# A nanobody against a Nitrospirota SCP2 domain

A phenylalanine on a target helix sits at the centre of this site, where the starting nanobody surrounds it with framework, CDR1 and CDR3 side chains. The target is an SCP2 domain-containing protein from unclassified Nitrospirota. All structures and changes in binding described here come from computation, not experiment.

Target sequence: MRIAPGSIHNLIFRFILNKTINKNQEVCKRLKEIKGKAFLLEADDIKRSYCFYVDDGSVKVDFDRKRRPDVIMQGDFDTFLRLFLHKEDADSLFFSRRLVIKGDIKTSVFFKNLLEHL

Starting nanobody: EVQLVESGGGLVQPGGSLRLSCAASGRTDGILLLGWFRQAPGKGRELVASIDTPDDNTYYPDSVEGRFTISRDNAKRMVYLQMNSLRAEDTAVYYCAALAVLPDGDSETYWGQGTQVTVSS

Predicted complex (target, then binder):
Amino acid sequence: MRIAPGSIHNLIFRFILNKTINKNQEVCKRLKEIKGKAFLLEADDIKRSYCFYVDDGSVKVDFDRKRRPDVIMQGDFDTFLRLFLHKEDADSLFFSRRLVIKGDIKTSVFFKNLLEHL
Amino acid sequence: EVQLVESGGGLVQPGGSLRLSCAASGRTDGILLLGWFRQAPGKGRELVASIDTPDDNTYYPDSVEGRFTISRDNAKRMVYLQMNSLRAEDTAVYYCAALAVLPDGDSETYWGQGTQVTVSS
Repeated sequence: MRIAPGSIHNLIFRFILNKTINKNQEVCKRLKEIKGKAFLLEADDIKRSYCFYVDDGSVKVDFDRKRRPDVIMQGDFDTFLRLFLHKEDADSLFFSRRLVIKGDIKTSVFFKNLLEHL
Repeated sequence: EVQLVESGGGLVQPGGSLRLSCAASGRTDGILLLGWFRQAPGKGRELVASIDTPDDNTYYPDSVEGRFTISRDNAKRMVYLQMNSLRAEDTAVYYCAALAVLPDGDSETYWGQGTQVTVSS
């Protein structure tokens, strides 16, 4: 397997994605509109990063980090948890710069709208 | 750079209505998200409405859902907030905000100076 022995953070990340995004059928239906897009999440406070990409109707962790990201999001780890657990609205996080986005910003706006329907 | 100027604030009785306007100027072709925030004395700034471009998807928190409506007129570079059934707790300074893409691919948030809304009998 391509998973390194010390990659437990990526396995936890996969679990989170599966329990939040991939279990929601309406969100997965809309994910088809951004098929092939790749995301890099940089949690600066813990010096870790996480990659995922949109497959046909789901999101998958990019364990190998081979994909060039279309979207880069930067913020603290807690901010990403609040986003994925729907504990704070994404627009407030973006407007306040608690989440900073770079790259394909239209894809980022589309994705944040999906998260608001979780 | 994006400049935002709010107008339409004022004094209104409970149950009344106001329409706020926000004129956007400068480099507005990069705007991807527009919104209205409010800040009551001694409180933090909170989002009350947002609208994305170009699809006009909207978001409202529960506190204003059904009473406030955000809209935009792209040709006039205007963003509006229609506020109906106003309550005393809606009293605040209201700010227009824009999230825009910069030429280098980064993003930036721009804020207006605010317009006072006072709901008082």

Residues are numbered sequentially along each chain, without an antibody numbering scheme. The central phenylalanine is the target's F95, with D91 nearby. A second target helix carries I105, V109 and N113, while CDR3 runs along R97 and the strand containing I101. Each design is compared with the parent sequence, the best one up to that point.

## The strand edge and the helical face

The first design makes S107Q in CDR3, where serine hydrogen-bonds to the target's R97 and the backbone of its I101. The substitution is predicted to be tolerated, with no real gain, and is not kept. Glutamine preserves the bonds involving backbone and trades the other bond to R97 for packing, apparently an even exchange.

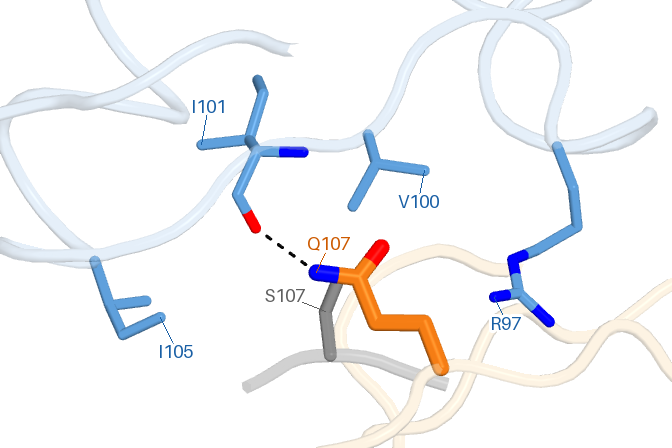
S107Q near target R97, V100 and I101, with the old side chain gray, the new one orange and target residues blue. Dashes in these pictures mark polar contacts in a single prediction; the text goes by what most predictions agree on, which may be fewer bonds.

D52H+V101K+E108S changes an aspartate that touches target V109 and hydrogen-bonds to N113, a valine against target I105, and a glutamate salt-bridged to target R97. It ranks far worse, and no reliable pose emerges. Losing the salt bridge or placing lysine by a hydrophobic residue could each contribute, but the substitutions cannot be separated.

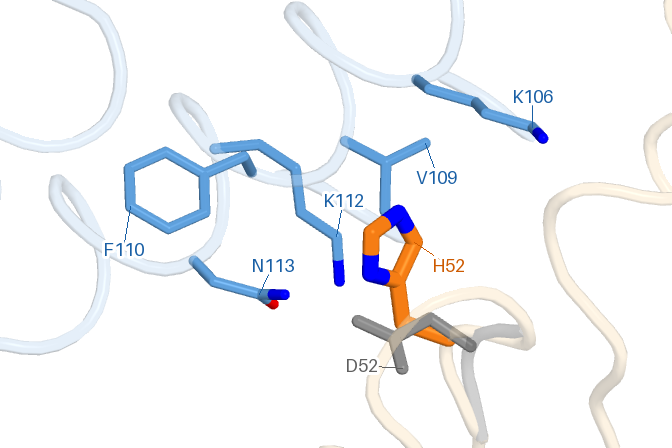
D52H superimposed on the parent complex, near target V109, K112 and N113.

L33R replaces the CDR1 leucine resting on target D91 and F95. It is predicted to be severely damaging, leaving the binding mode unresolved. Arginine might seem a natural partner for D91, but burying its charge beside F95 probably costs more than any pairing returns.

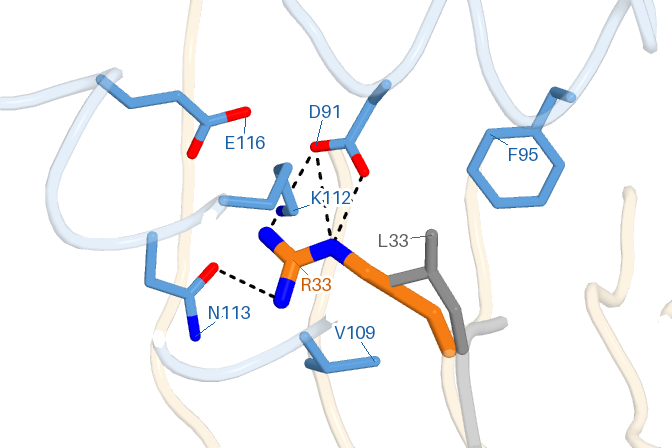
L33R with target D91, F95, K112 and E116.

V101Y alters the CDR3 valine that leans on target I105. The ranking hardly moves, so the parent sequence stands. Tyrosine keeps that contact and adds hydrogen bonds to target S108 and the G103 backbone. These may merely replace bonds to water.

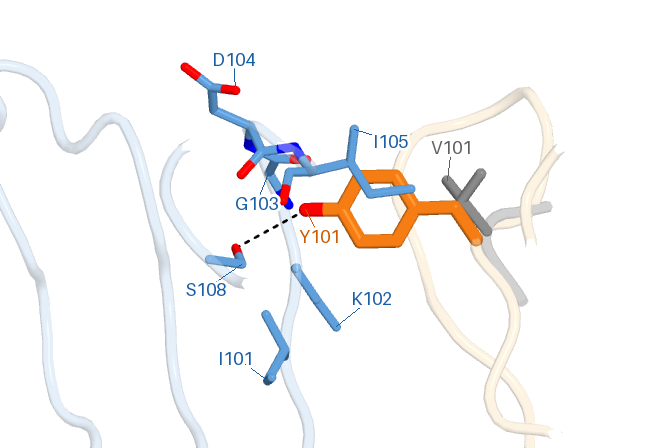
V101Y beside target G103, I105 and S108.

## CDR2 and the loops around the aromatic patch

N57T+L99V+S107Q combines changes to an asparagine grazing target N113, a leucine on target F95, and the serine bonded to target R97 and I101. The modelled interaction gets stronger, and this becomes the parent sequence. Binder T57 packs on N113, V99 reaches both F94 and F95, and Q107 contacts V100 and hydrogen-bonds to the backbone of target L99 and I101. Since S107Q alone was neutral, the gain presumably needs at least one of the other substitutions.

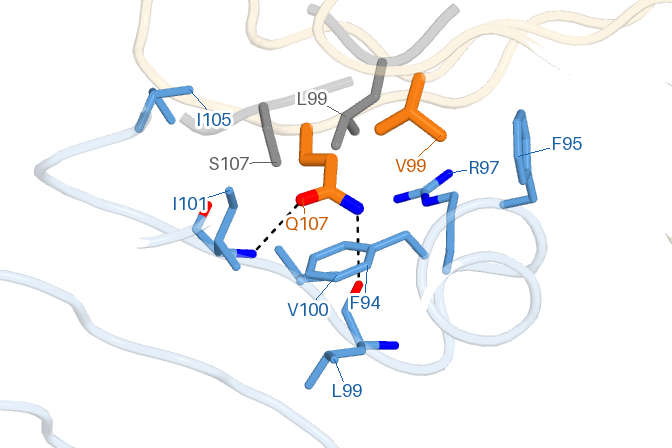
S107Q and L99V near target F94, F95, L99, V100 and I101.

D52G removes the CDR2 side chain that touches target V109 and hydrogen-bonds to N113. This is predicted to boost binding and is carried forward. Glycine only brushes target E116, but the backbone of binder T53 now bonds to N113, and binder L32 shifts from target I105 to V109 and K112. Binder P54 and T57 lose their earlier contacts. Removing a partly buried charge, or freeing the backbone, may let the loops settle more favorably.

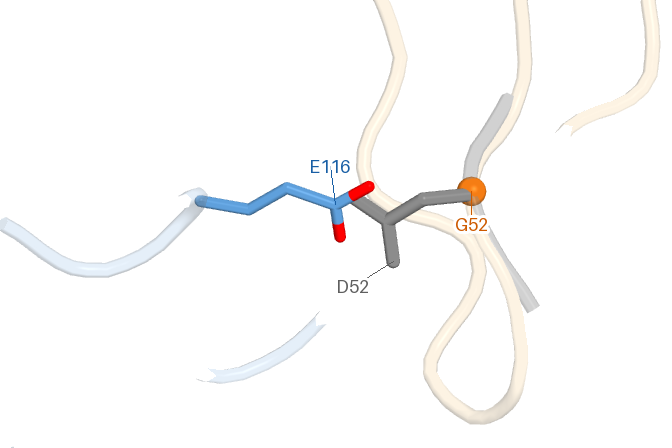
D52G near target E116, with the two designs superimposed.

In L33R+Y59D+Q107A, the original leucine lies on target D91 and F95, the tyrosine skims E88, D89 and D91, and the glutamine bonds to backbone at target F94, L99 and I101. The design ranks much worse and has no dependable pose. L33R was already damaging alone and may be sufficient. An aspartate facing an acidic patch and the loss of glutamine's bonds are plausible additional costs.

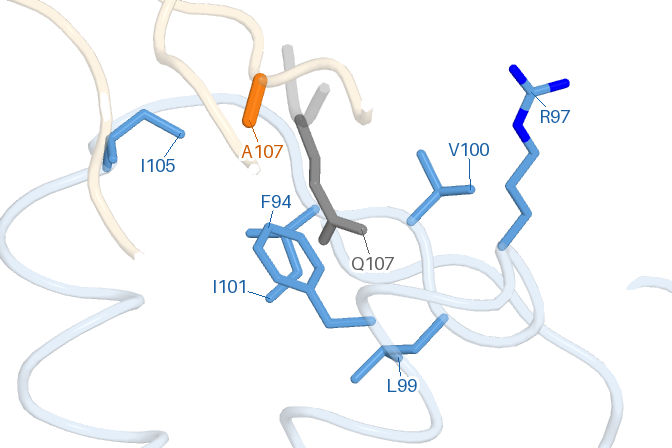
Q107A with target F94, R97, L99, V100 and I101.

## CDR1 against V109 and K112

L32F puts a ring in place of the leucine packed against target V109 and K112. The modelled interaction gets weaker. Phenylalanine touches F94 and V109 but leaves K112. In CDR2, P54 comes off target N113 and D55 loses its hydrogen bond to H117, though it also escapes the like charge of E116. The ring seems to change how the neighbouring loop sits.

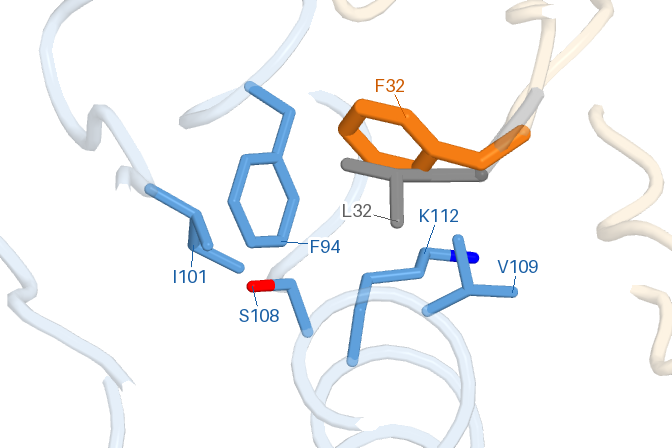
L32F among target F94, V109 and K112.

L32S+L33Y+L102I changes that same leucine, its neighbour on target D91 and F95, and a CDR3 leucine in slight contact with target I105. The combination is predicted to diminish binding sharply, and its placement is uncertain. Serine would remove hydrophobic cover from V109, but this design alone cannot assign blame.

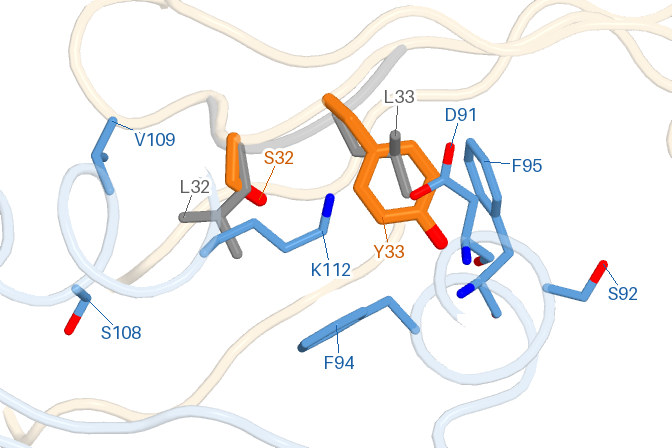
L33Y and L32S superimposed on the parent complex, near target D91, F95, V109 and K112.

Next, L32T+T57S+A98F replaces the leucine on target V109 and K112, a threonine now resting on target E116, and an alanine at the fringe of target F95. It ranks far below the parent sequence, without a convincing pose. Threonine may underfill the leucine's space, and phenylalanine may crowd CDR3; neither is tested separately.

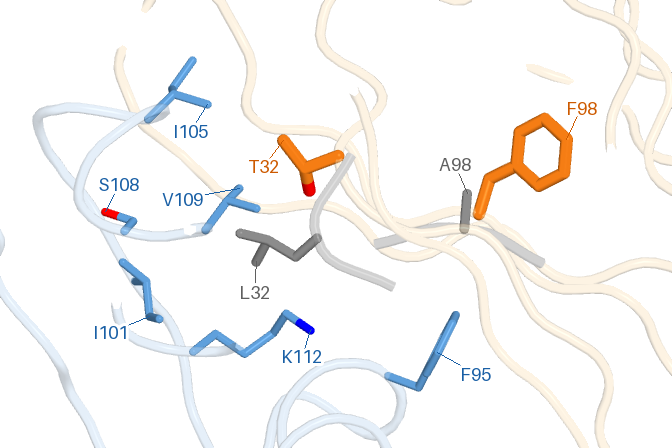
L32T and A98F with target F95, I105, V109 and K112.

L32Y offers a hydroxyl-bearing ring where leucine meets target V109 and K112. The predicted damage is large. Tyrosine lies on I105 and V109, again away from K112, while binder T53 and P54 lose target N113 and binder D55 loses a salt bridge to target R30. As with phenylalanine, extra bulk appears to unseat CDR2.

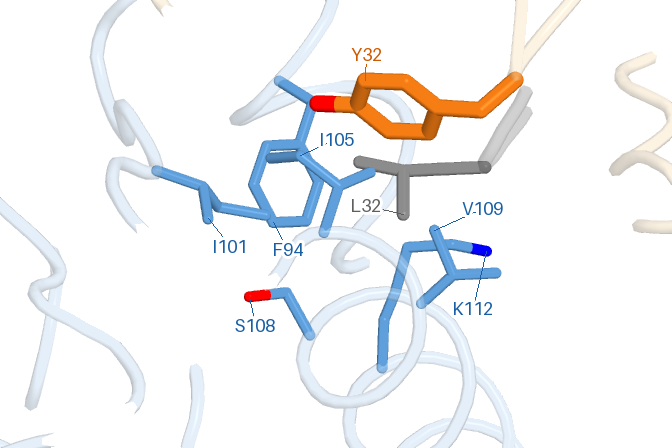
L32Y near target I105, V109 and K112.

L32S on its own shortens the side chain touching target V109 and K112. This design ranks far worse, and no pose can be trusted. The substitution is therefore enough to account for the poor result of L32S+L33Y+L102I. Taken together, the variants suggest that position 32 needs a medium-sized aliphatic group, with small polar residues covering too little and rings fitting badly.

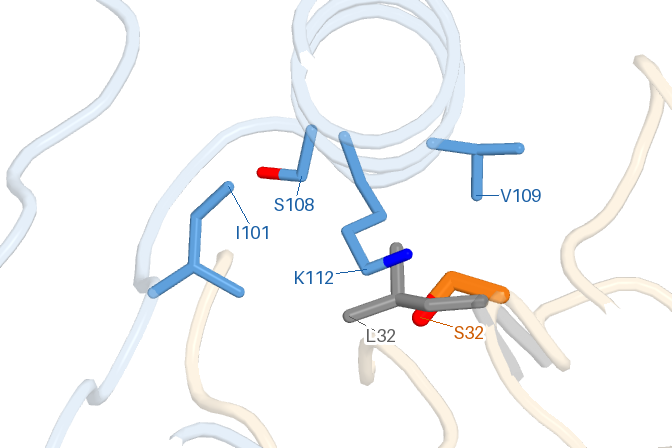
L32S superimposed on the parent complex, beside target S108, V109 and K112.

## Between F95 and E116

T57R lengthens the CDR2 residue that packs on target E116. Predicted binding is essentially unchanged, and threonine stays. Arginine also packs on E116 without forming a salt bridge, while binder D55 loses target R30 and binder V99 loses target F94. An opposite charge nearby evidently does not guarantee a useful pair.

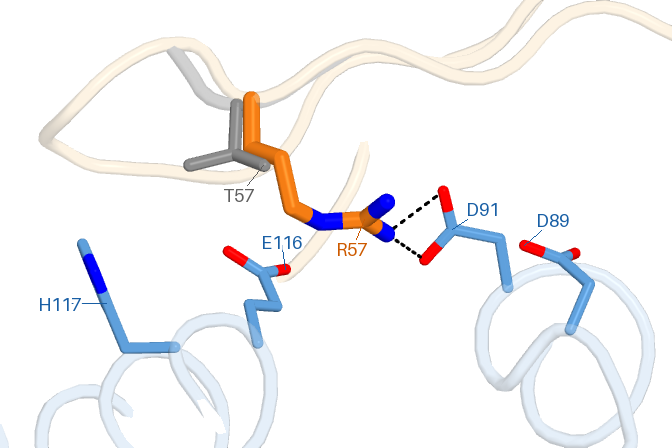
T57R with target D89, D91, E116 and H117.

G35A adds a methyl group to a CDR1 glycine that lies just within reach of target F95. It ranks level with the parent sequence and is not adopted. Alanine and binder T109 now pack on F95, and binder L33 gains target F94. However, binder L47 leaves F95 and Q107 loses its bond to the target's L99 backbone, so the gains and losses probably cancel.

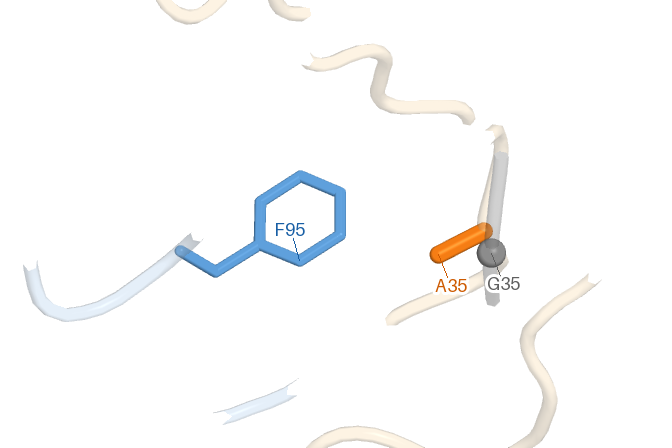
G35A beside target F95.

L33Y, this time alone, replaces the leucine on target D91 and F95. It is predicted to be advantageous and becomes the parent sequence. Tyrosine keeps both contacts, extends to A90, F94, K112 and E116, and hydrogen-bonds to E116. The backbones of binder L32 and T53 also bond to target K112, although the R30 salt bridge and the packing of binder T57 and V101 are lost. Unlike arginine, a neutral ring with a polar tip seems to suit both the aromatic patch and its charged border. Its earlier combination with L32S hid this benefit.

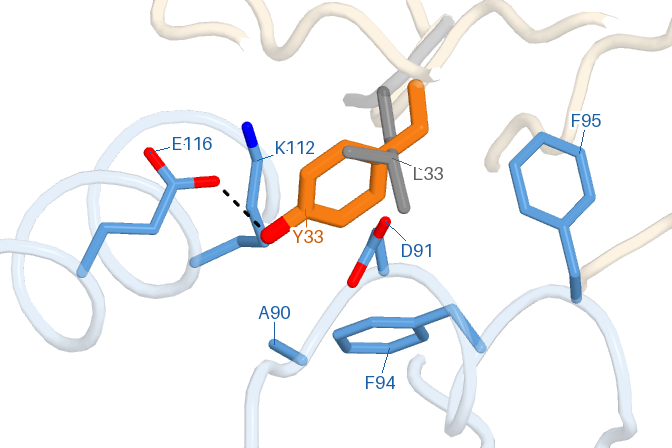
L33Y among target A90, D91, F94, F95, K112 and E116.

P54K+Y59F+D106E changes a proline on target N113, a tyrosine on target D89 and D91, and an aspartate loosely adjoining target R97 and K102. It ranks far worse, with no well-defined pose. Proline may have been holding CDR2 in shape, but the contacts do not reveal which substitution is responsible.

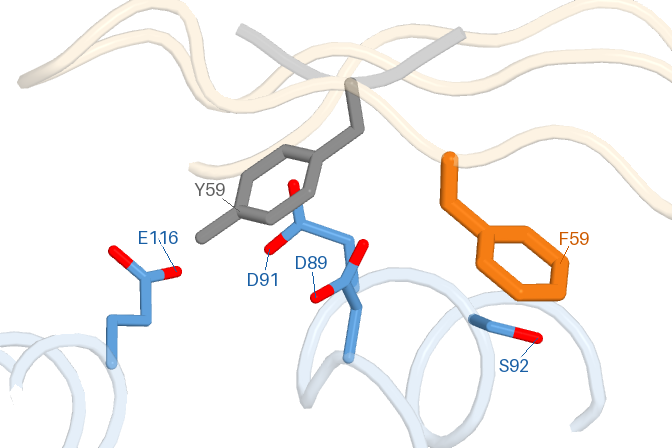
Y59F near target D89, D91, S92 and E116.

## The assembled interface

The best design carries L33Y+D52G+N57T+L99V+S107Q. It ranks far better than the starting nanobody, and its interface is predicted with confidence.

Final nanobody: EVQLVESGGGLVQPGGSLRLSCAASGRTDGILYLGWFRQAPGKGRELVASIGTPDDTTYYPDSVEGRFTISRDNAKRMVYLQMNSLRAEDTAVYYCAAVAVLPDGDQETYWGQGTQVTVSS

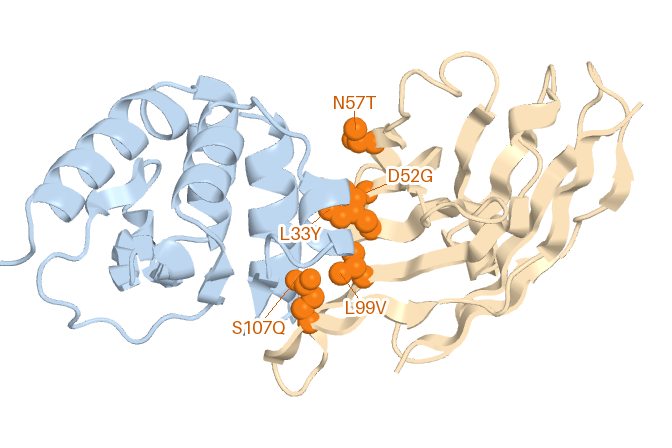
The final complex, with the target pale blue, the binder pale orange and side chains that differ from the start as orange spheres.

The predictions favor enclosing target F95 with binder Y33, F37, A97, V99 and T109, with Y33 and V99 also covering F94. The clearest individual preferences lie in CDR1: leucine at 32 against target V109 and K112, and tyrosine at 33 reaching from the phenylalanines to E116.

In CDR2, they favor glycine over aspartate at 52, with the T53 backbone bonded to target K112 and P54 and D55 meeting N113 and H117. Binder S50 and Y59 serve the acidic edge at target D91 and D89. Along the target strand, a neutral hydrogen-bonding side chain fits at binder position 107, where serine and glutamine rank alike.

The models argue against arginine at binder position 33 and against aromatic or small polar residues at 32. Tyrosine at 101, arginine at 57 and alanine at 35 bring no predicted gain, so added bulk is worth pursuing mainly where it fills space and leaves the neighbouring loops well seated.